# A nanobody against an E. coli DUF559 domain

A tyrosine on a helix is the landmark of this site on a DUF559 domain-containing protein from Escherichia coli. Beside the helix lie several strands and a loop carrying proline, valine and asparagine. All structures here are computer models, and the binding outcomes drawn from them are predictions, not measurements.

Target: MRDNCKNMIRKRYEHAGLTMYEKLKGVKLIRQYPVDVAGNKYFIDGYDPVNNVAVEIDESHHKRQVKSDAIRQKRIEDYLGCKFFRCAIS

Starting nanobody (VHH): QVQLQESGGGLVQAGGSLRLSCAGSGRLSNYLRVAWFRQAPGKEREFVSSISWSTGNAVYRDSVKGRFTIARDNAANAVYLQMNSLKPEDTAVYYCAALGPEIGRRYWGQGTQVTVSS

Backbone model:
């Protein structure tokens, strides 16, 4: 599968997962929420500013860069004081 | 765009209390969250607490839970940080910050010094 096709499929799963979260929790998420920490620009899949929760839709079949994901999460948590909710879509 | 002004800092003995205030030049109710950060000499600025303007949902850094309380006041157009049981490690410049309403935009105050002597 080409990278462009895989990216479009991932974005479709991300949208569906965030919509499901919104329905289940009764909240609204700001999609692709930008955070700039120490010169590193990150985009949170969906941010709930009312409850201060970062929502991320993880690919269930591919686990790479676990160390860098943990660093990213800690930086965002330190900057926003938020909790992370990670949802695997399979 | 809001301008934020902190006040209420000062010198206090360990175990003492201070109340910080953050006043906005524009309606803080237009913002998603209002937060307190702090920066000690030689350290990075770190999150302390924030509050959702719409619901009053408050979150705290673990090291201040149970000692600090954040509150909002619509009539005064202000946010407060009540700091009890102060410790020398709480010594820092405290900054008020407002999140939004523009996506990803945060506005900062000038800071107020808090010094806790042992």
């Amino acid at each position: 599968m080409r990278d462009n096709c895989k990216n479009m499929i991932r974005k479709r799963y991300e949208h569906a997962g965030l919509t499901m979260y919104e329905k289940l929790k009764g909240v609204k998420l700001i999609r692709q929420y930008p955070v700039d920490v120490a010169g590193n620009k990150y985009f949170i899949d969906g941010y709930d500013p009312v409850n201060n929760v970062a929502v991320e839709i993880d690919e269930s079949h591919h686990k790479r860069q676990v160390k860098s994901d943990a660093i990213r999460q800690k930086r965002i948590e330190d900057y926003l004081g938020c909790k992370f909710f990670r949802c695997a879509i399979s | 765009q809001v301008q934020l002004q902190e006040s209420g800092g000062g010198l206090v003995q360990a175990g003492g209390s201070l109340r910080l205030s953050c006043a906005g030049s524009g309606r803080l109710s237009n913002y998603l969250r209002v937060a307190w950060f702090r920066q000690a000499p030689g350290k990075e600025r770190e999150f302390v607490s924030s509050i959702s303007w719409s619901t009053g949902n408050a979150v705290y850094r673990d090291s201040v839970k149970g000692r600090f309380t954040i509150a909002r006041d619509n009539a005064a157009n202000a946010v407060y940080l009540q700091m009890n049981s102060l410790k020398p490690e709480d010594t820092a410049v405290y900054y008020c910050a407002a999140l939004g309403p523009e996506i990803g935009r945060r506005y900062w105050g000038q800071g107020t010094q808090v010094t806790v002597s042992s």

Numbering runs sequentially along each chain, without an antibody scheme. Every step mutates the binder's current lead, its best version so far, and mutations carry forward only if they improve the prediction.

## Around the target's loop and strands

Problem 1. S50G and G104S alter CDR2's Ser50, which grazes target Asn52, and CDR3's Gly104, which grazes target Tyr33 and Pro34. Is a colleague right to expect poorer binding?

Solution. Yes, predicted binding is far poorer, with no reliable pose. Such light contacts do not explain the loss, though exchanging glycine and serine may alter loop shape.

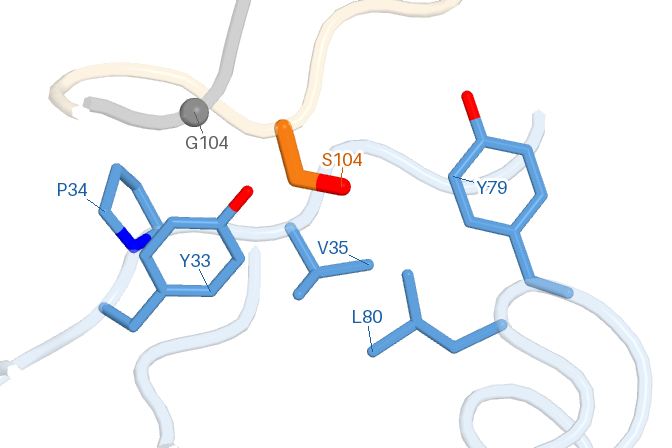
G104S near target Tyr33, Pro34 and Val35, with the old side chain gray, the new one orange and the target's residues blue. Dashes in these pictures mark polar contacts in a single prediction; the text counts only contacts that most of the models share.

Problem 2. In CDR2, Ser52 rests on target Val50, and Val59 on target Asn52. Evaluate S52A with V59Q: better, worse or equivalent?

Solution. Better, by prediction, and this becomes the current lead. Ala52 keeps the Val50 contact, while Gln59 hydrogen-bonds to target Asn52 and the Gly81 backbone. Both seem chemically suited to their partners, but their contributions cannot be separated.

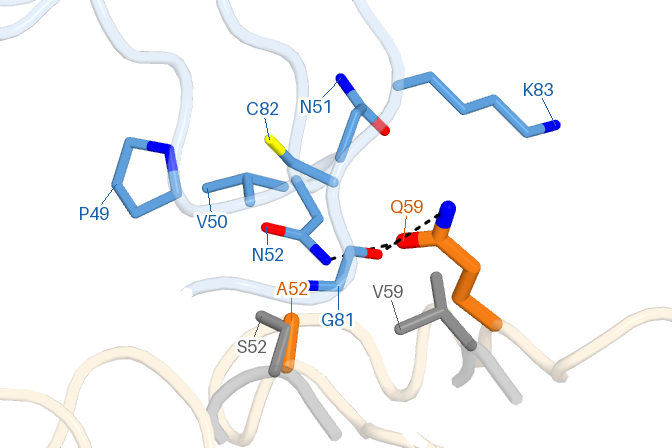
V59Q and S52A near target Val50, Asn52 and Gly81.

Problem 3. CDR1's Leu32 meets target Pro49, CDR2's Thr55 meets target Val50, and Gly104's backbone now hydrogen-bonds to target Tyr33. Do L32Y, T55A and G104R raise, lower or preserve binding?

Solution. They lower predicted binding sharply, and the pose becomes uncertain. Arginine may crowd the place where the CDR3 backbone approaches the target, though any of the three could be responsible.

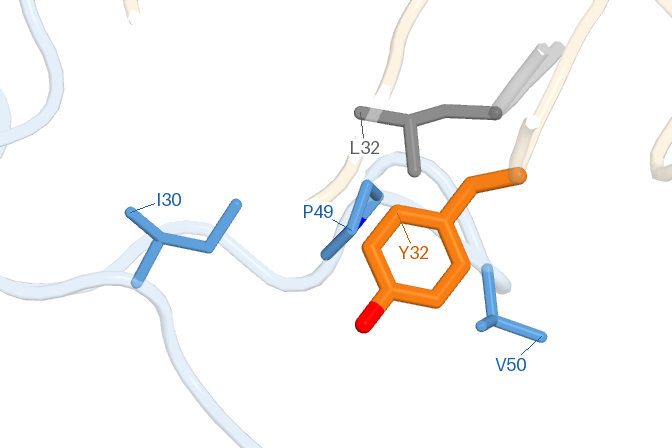
L32Y near target Ile30, Pro49 and Val50.

Problem 4. CDR2's Asn57 brushes target Val50 and Asn51, Gln59 bonds to target Asn52 and Gly81, and CDR3's Ile103 covers target Ile30, Tyr33 and Pro34. May I ask whether N57S, Q59V and I103G are bad news?

Solution. Yes, predicted binding weakens. Ser57 bonds to the target's Val50 backbone, and Gly103's backbone to target Tyr33. These gains apparently cannot offset losing glutamine's hydrogen bonds and isoleucine's nonpolar packing.

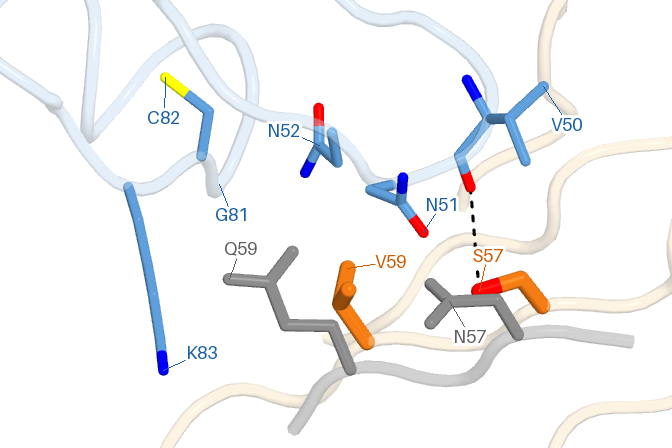
Q59V and N57S near target Val50, Asn51, Asn52 and Gly81.

Problem 5. Q59V and I103G alone replace the same polar link to target Asn52 and Gly81, and the same cover over target Ile30, Tyr33 and Pro34. Which binds more tightly, this variant or the current lead?

Solution. The current lead, in the model. Val59 only skims target Asn51 and Asn52, and Leu32 reaches target Ile30 and Tyr33 without making up the deficit. The preceding loss therefore does not require N57S.

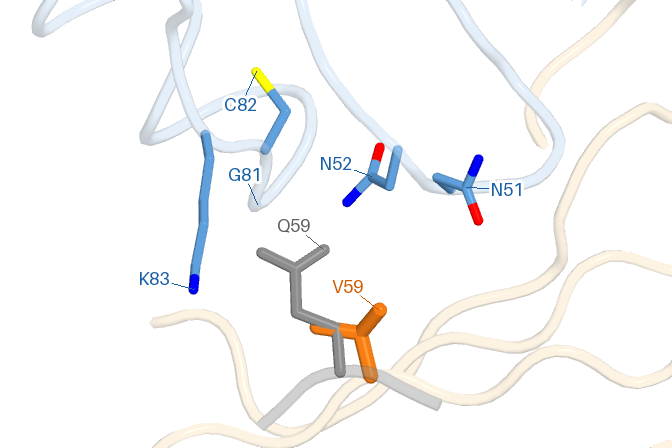
Q59V near target Asn51, Asn52 and Gly81.

## CDR1 and CDR3 along the strands

Problem 6. L32F and G104A enlarge the residues meeting target Pro49 and Tyr33, respectively. Is the variant stronger or weaker?

Solution. Much weaker, as predicted. Phe32 adds target Ile30 and Ala104 touches target Val35, but position 104 loses its hydrogen bond, and Ile103 leaves target Ile30 and Tyr33. Even a methyl group may displace CDR3, although Phe32 could contribute.

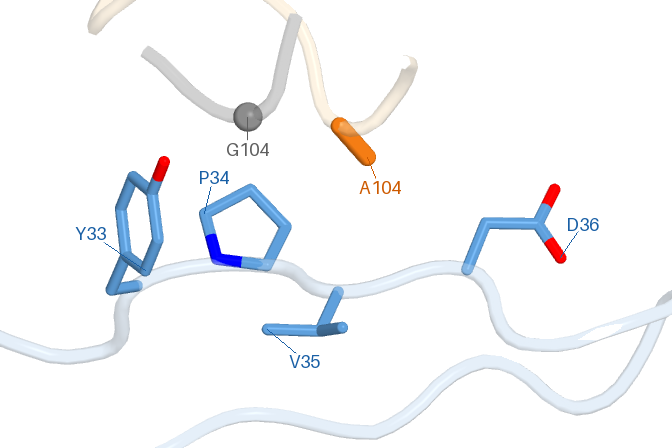
G104A near target Tyr33, Pro34, Val35 and Asp36.

Problem 7. Leu32 lies against target Pro49, and CDR3's Leu99 against target Tyr47 and Leu80. Would a colleague be correct that L32P with L99I binds more poorly?

Solution. Yes, the prediction is far worse and gives no dependable pose. Both replacements are nonpolar, so shape may matter: proline constrains the backbone, and isoleucine branches closer to it.

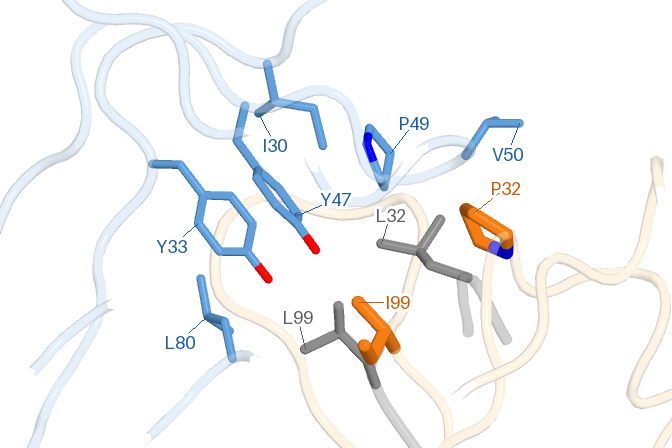
L99I and L32P near target Tyr47, Pro49 and Leu80.

Problem 8. L32K and L99N replace those same leucines on target Pro49, Tyr47 and Leu80. How do they rate: better, worse or equivalent?

Solution. Far worse in the computation, with no settled placement. Charged and polar groups probably pay a price for shedding water against this largely hydrophobic surface.

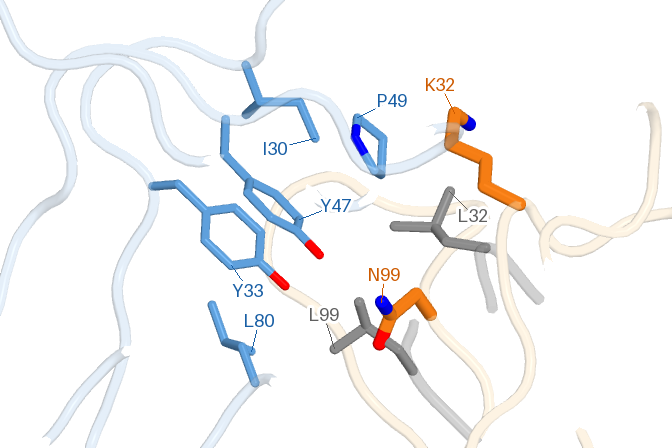
L99N and L32K near target Tyr47, Pro49 and Leu80.

Problem 9. Leu32 contacts target Pro49, and Gly104 bonds to target Tyr33. Indicate whether L32R with G104M raises, lowers or preserves binding.

Solution. Expected binding falls steeply, and no trustworthy pose emerges. A charge beside proline, or a long side chain where glycine had none, could each interfere.

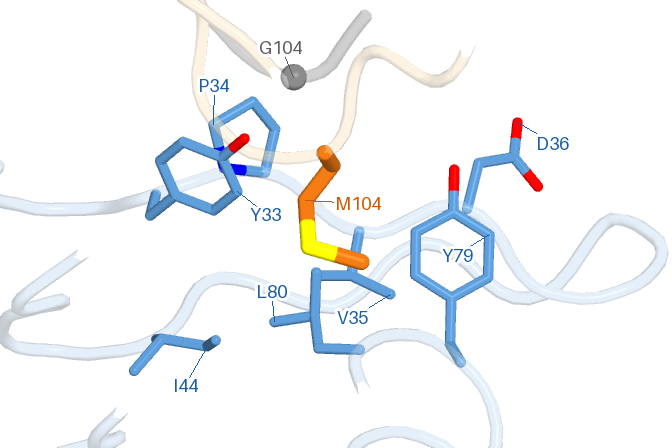
G104M, overlaid on the earlier design's pose, near target Tyr33, Pro34 and Val35.

Problem 10. CDR1's Arg33 hydrogen-bonds to the backbone of target Pro49 and Val50 and leans on target Pro49 and Asn52; Asn57 brushes target Val50 and Asn51. Might R33L with N57Q be bad news?

Solution. Yes, predicted binding is far worse, with the pose unresolved. Leucine cannot donate arginine's side-chain hydrogen bonds, making R33L the likelier cause.

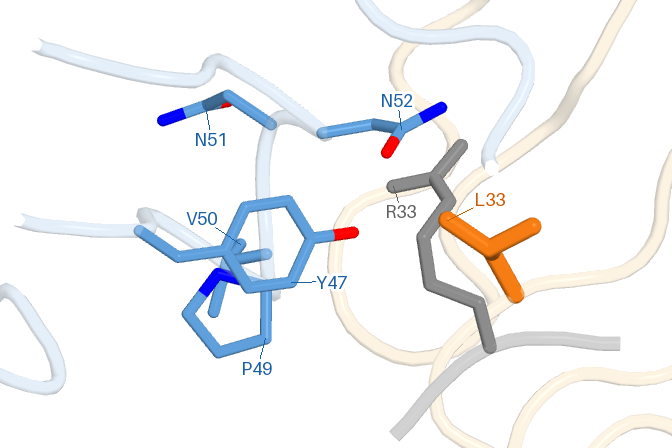
R33L near target Pro49, Val50 and Asn52.

## From the helix to the loop

Problem 11. Asn57 brushes target Val50 and Asn51, Ile103 covers target Ile30, Tyr33 and Pro34, and CDR3's Arg106 rests on helical target Tyr79, bonding to its backbone. Which binds more tightly, the N57Q, I103V, R106Y variant or the current lead?

Solution. Neither; the predictions are comparable, so the current lead stays. Gln57 meets target Asn51, Val103 only grazes target Tyr33 and Pro34, and Tyr106 packs against target Tyr79, bonding through its own backbone. Tolerance of N57Q here adds to the suspicion of R33L.

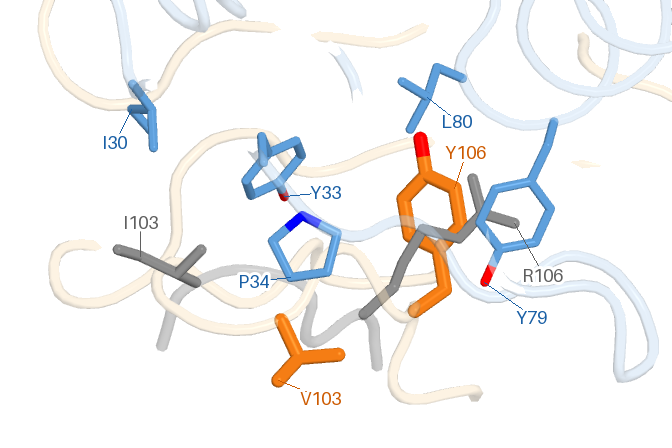
R106Y and I103V near target Tyr33, Pro34 and Tyr79.

Problem 12. Ala52 and Thr55 both touch target Val50. Do A52I and T55Y make a stronger or weaker binder?

Solution. Predicted binding is much weaker, and the model finds no convincing pose. There may be too little room around Val50 for this added bulk.

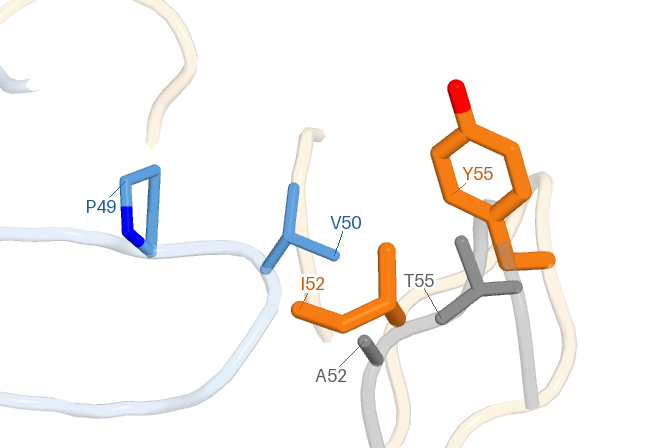
A52I and T55Y near target Pro49 and Val50.

Problem 13. Arg33 grips the backbone of target Pro49 and Val50, while Leu99 meets target Tyr47 and Leu80. A colleague expects poorer binding from R33L with L99I; do you agree?

Solution. Yes, far poorer by prediction, with no reliable pose. Lost hydrogen bonds and altered branching are both plausible causes, and neither mutation is tested alone.

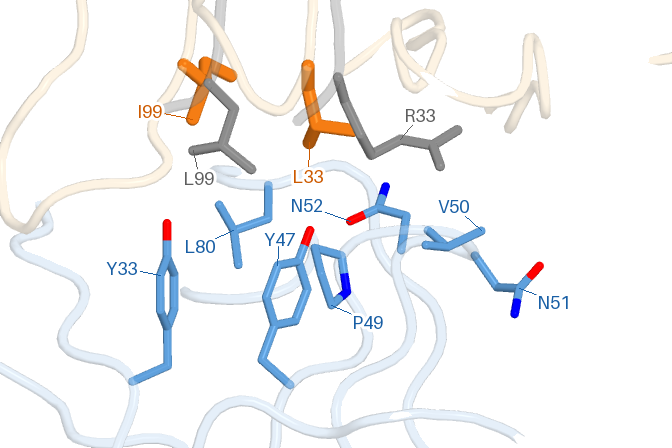
R33L and L99I near target Tyr47, Pro49, Val50 and Leu80.

Problem 14. Ala52 touches target Val50, and Leu99 target Tyr47 and Leu80. Assess A52L with L99Y: better, worse or equivalent?

Solution. Far worse, as modelled. Leu52 keeps Val50, and Tyr99 trades Tyr47 for packing and a hydrogen bond at target Tyr79. However, Arg33 loses its bond to target Val50 and its packing on target Pro49, and Thr55 loses Val50. The larger residues probably shift the binder off the loop.

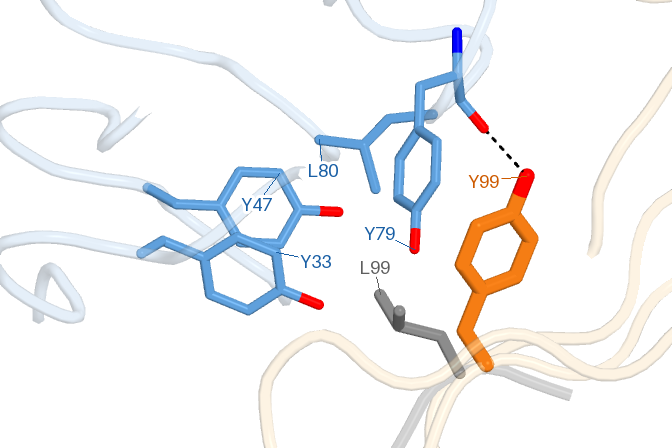
L99Y near target Tyr47, Tyr79 and Leu80.

Problem 15. Ile103 covers target Ile30, Tyr33 and Pro34, and Gly104 bonds to target Tyr33. Do I103N and G104L raise, lower or preserve binding?

Solution. They greatly lower computed binding and leave the pose in doubt. Asparagine may suit the nonpolar patch poorly, and leucine may obstruct the backbone's approach.

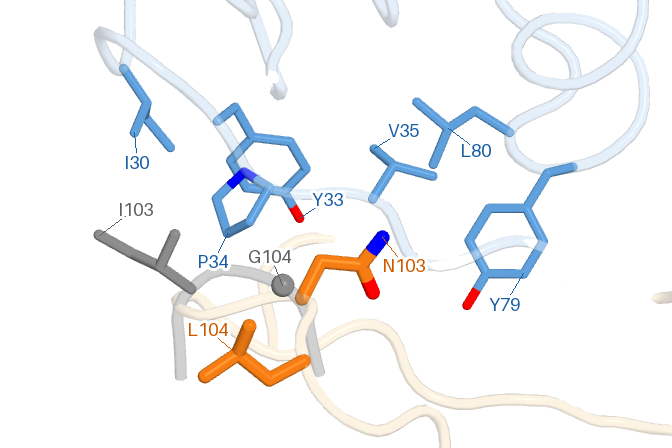
G104L and I103N near target Ile30, Tyr33 and Pro34.

Problem 16. Thr55 rests on target Val50, and Asn57 brushes target Val50 and Asn51. Could you say whether T55W with N57T is bad news?

Solution. Yes, predicted binding drops heavily. Both new residues pack against Val50, and Thr57 bonds to its backbone, so the contacts do not explain the result.

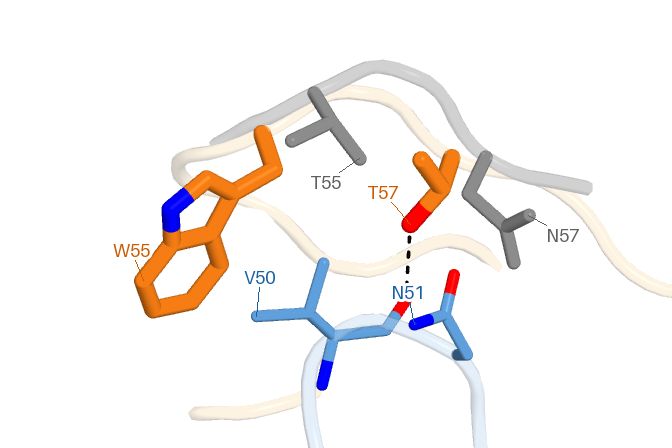
N57T and T55W near target Val50 and Asn51.

## The Tyr33 patch and its surroundings

Problem 17. Leu32 meets target Pro49, and Gln59 bonds to target Asn52 and Gly81. Compare the L32W, Q59G variant with the current lead: which binds more tightly?

Solution. The variant is predicted to, and becomes the current lead. Trp32 spans target Ile30, Tyr33 and Pro49, while Gly59 makes no lasting contact and Thr55 leaves target Val50. Broader hydrophobic packing may outweigh these losses. Gln59's bonds are evidently dispensable here, which points toward I103G in steps 4 and 5.

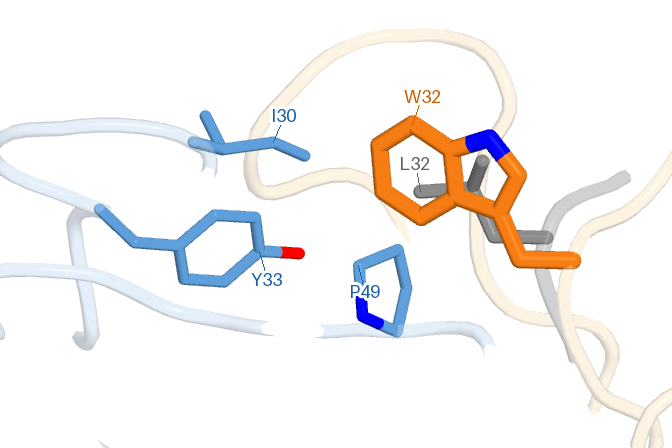
L32W near target Ile30, Tyr33 and Pro49.

Problem 18. Ala52 touches target Val50, and Gly104 bonds to target Tyr33. Is the A52L, G104W variant stronger or weaker?

Solution. Far weaker in the prediction, without a credible pose. Both positions may lack space, consistent with every earlier enlargement beyond serine at 52 or glycine at 104.

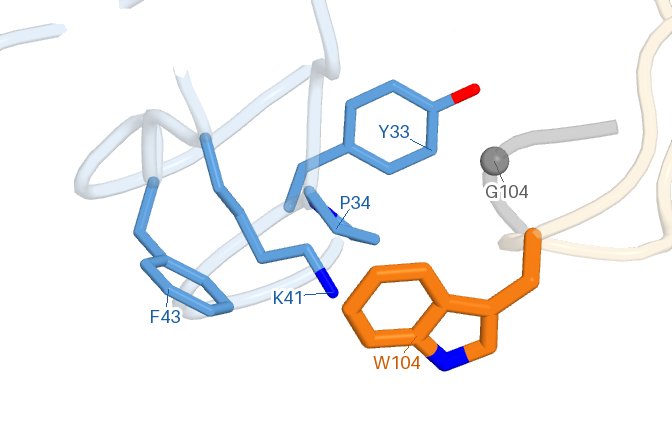
G104W near target Tyr33, Pro34, Lys41 and Phe43.

Problem 19. Trp32 spans target Ile30, Tyr33 and Pro49, CDR3's Pro101 has no stable contact, and Arg106 holds target Tyr79. Is a colleague right that W32L, P101I and R106Y bind more poorly?

Solution. No, predicted binding improves, and all three carry forward. Leu32 keeps tryptophan's partners and adds target Tyr47, while Ile101 grazes target Tyr33. Tyr106 holds target Tyr79 and bonds to the Leu80 backbone. Asn57 gains a bond to target Asn51, and Thr55 regains Val50. Removing proline may let CDR3 settle differently, but no mutation earns sole credit.

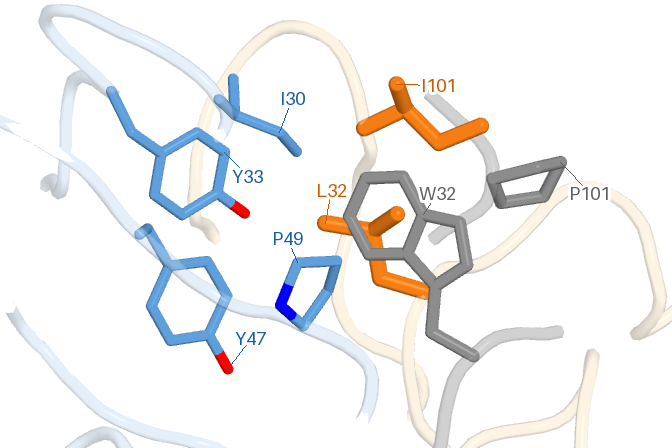
W32L and P101I near target Ile30, Tyr33, Tyr47 and Pro49.

## What the target wants

The best design comes from step 19 and carries S52A, V59G, P101I and R106Y relative to the start. Its modelled interface is confident, and its predicted binding is far better than the starting nanobody's.

Final nanobody: QVQLQESGGGLVQAGGSLRLSCAGSGRLSNYLRVAWFRQAPGKEREFVSSIAWSTGNAGYRDSVKGRFTIARDNAANAVYLQMNSLKPEDTAVYYCAALGIEIGRYYWGQGTQVTVSS

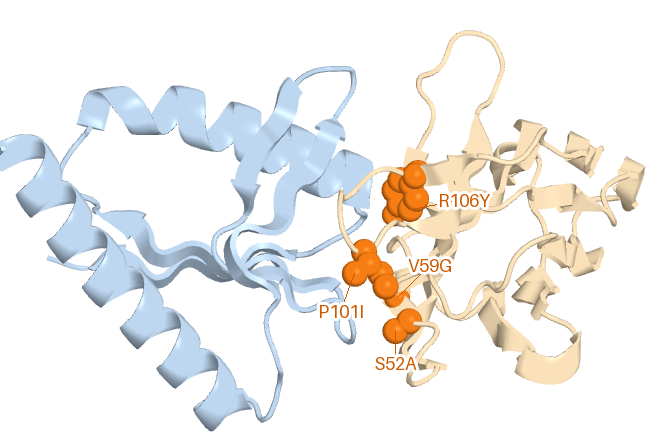
The final complex, with the target pale blue, the binder pale orange and side chains that differ from the start as orange spheres.

The predictions favor a hydrophobic center: leucine at binder position 32 (tryptophan also serves) over target Ile30, Tyr33 and Pro49, and Leu99 against target Tyr47 and Leu80. At the target's loop, they favor Arg33 bonding to the backbone, with compact Ala52 and Thr55 around target Val50. Position 59 needs no side chain.

In the final model, the binder's Gly100 bonds to target Tyr33, Gly104 pairs backbone to backbone with target Pro34 and Asp36, and Arg105 forms a salt bridge with target Asp36. Tyr106 covers the helix at target Tyr79. Framework Lys65 lies near target Lys83, a possible repulsion that remains untested.

Because mutations always come in groups, the cautions are inferences. The predictions favor avoiding any side chain at 104, bulk at 52 or 55, charge at 32, glycine or asparagine at 103, and replacement of Arg33 or Leu99.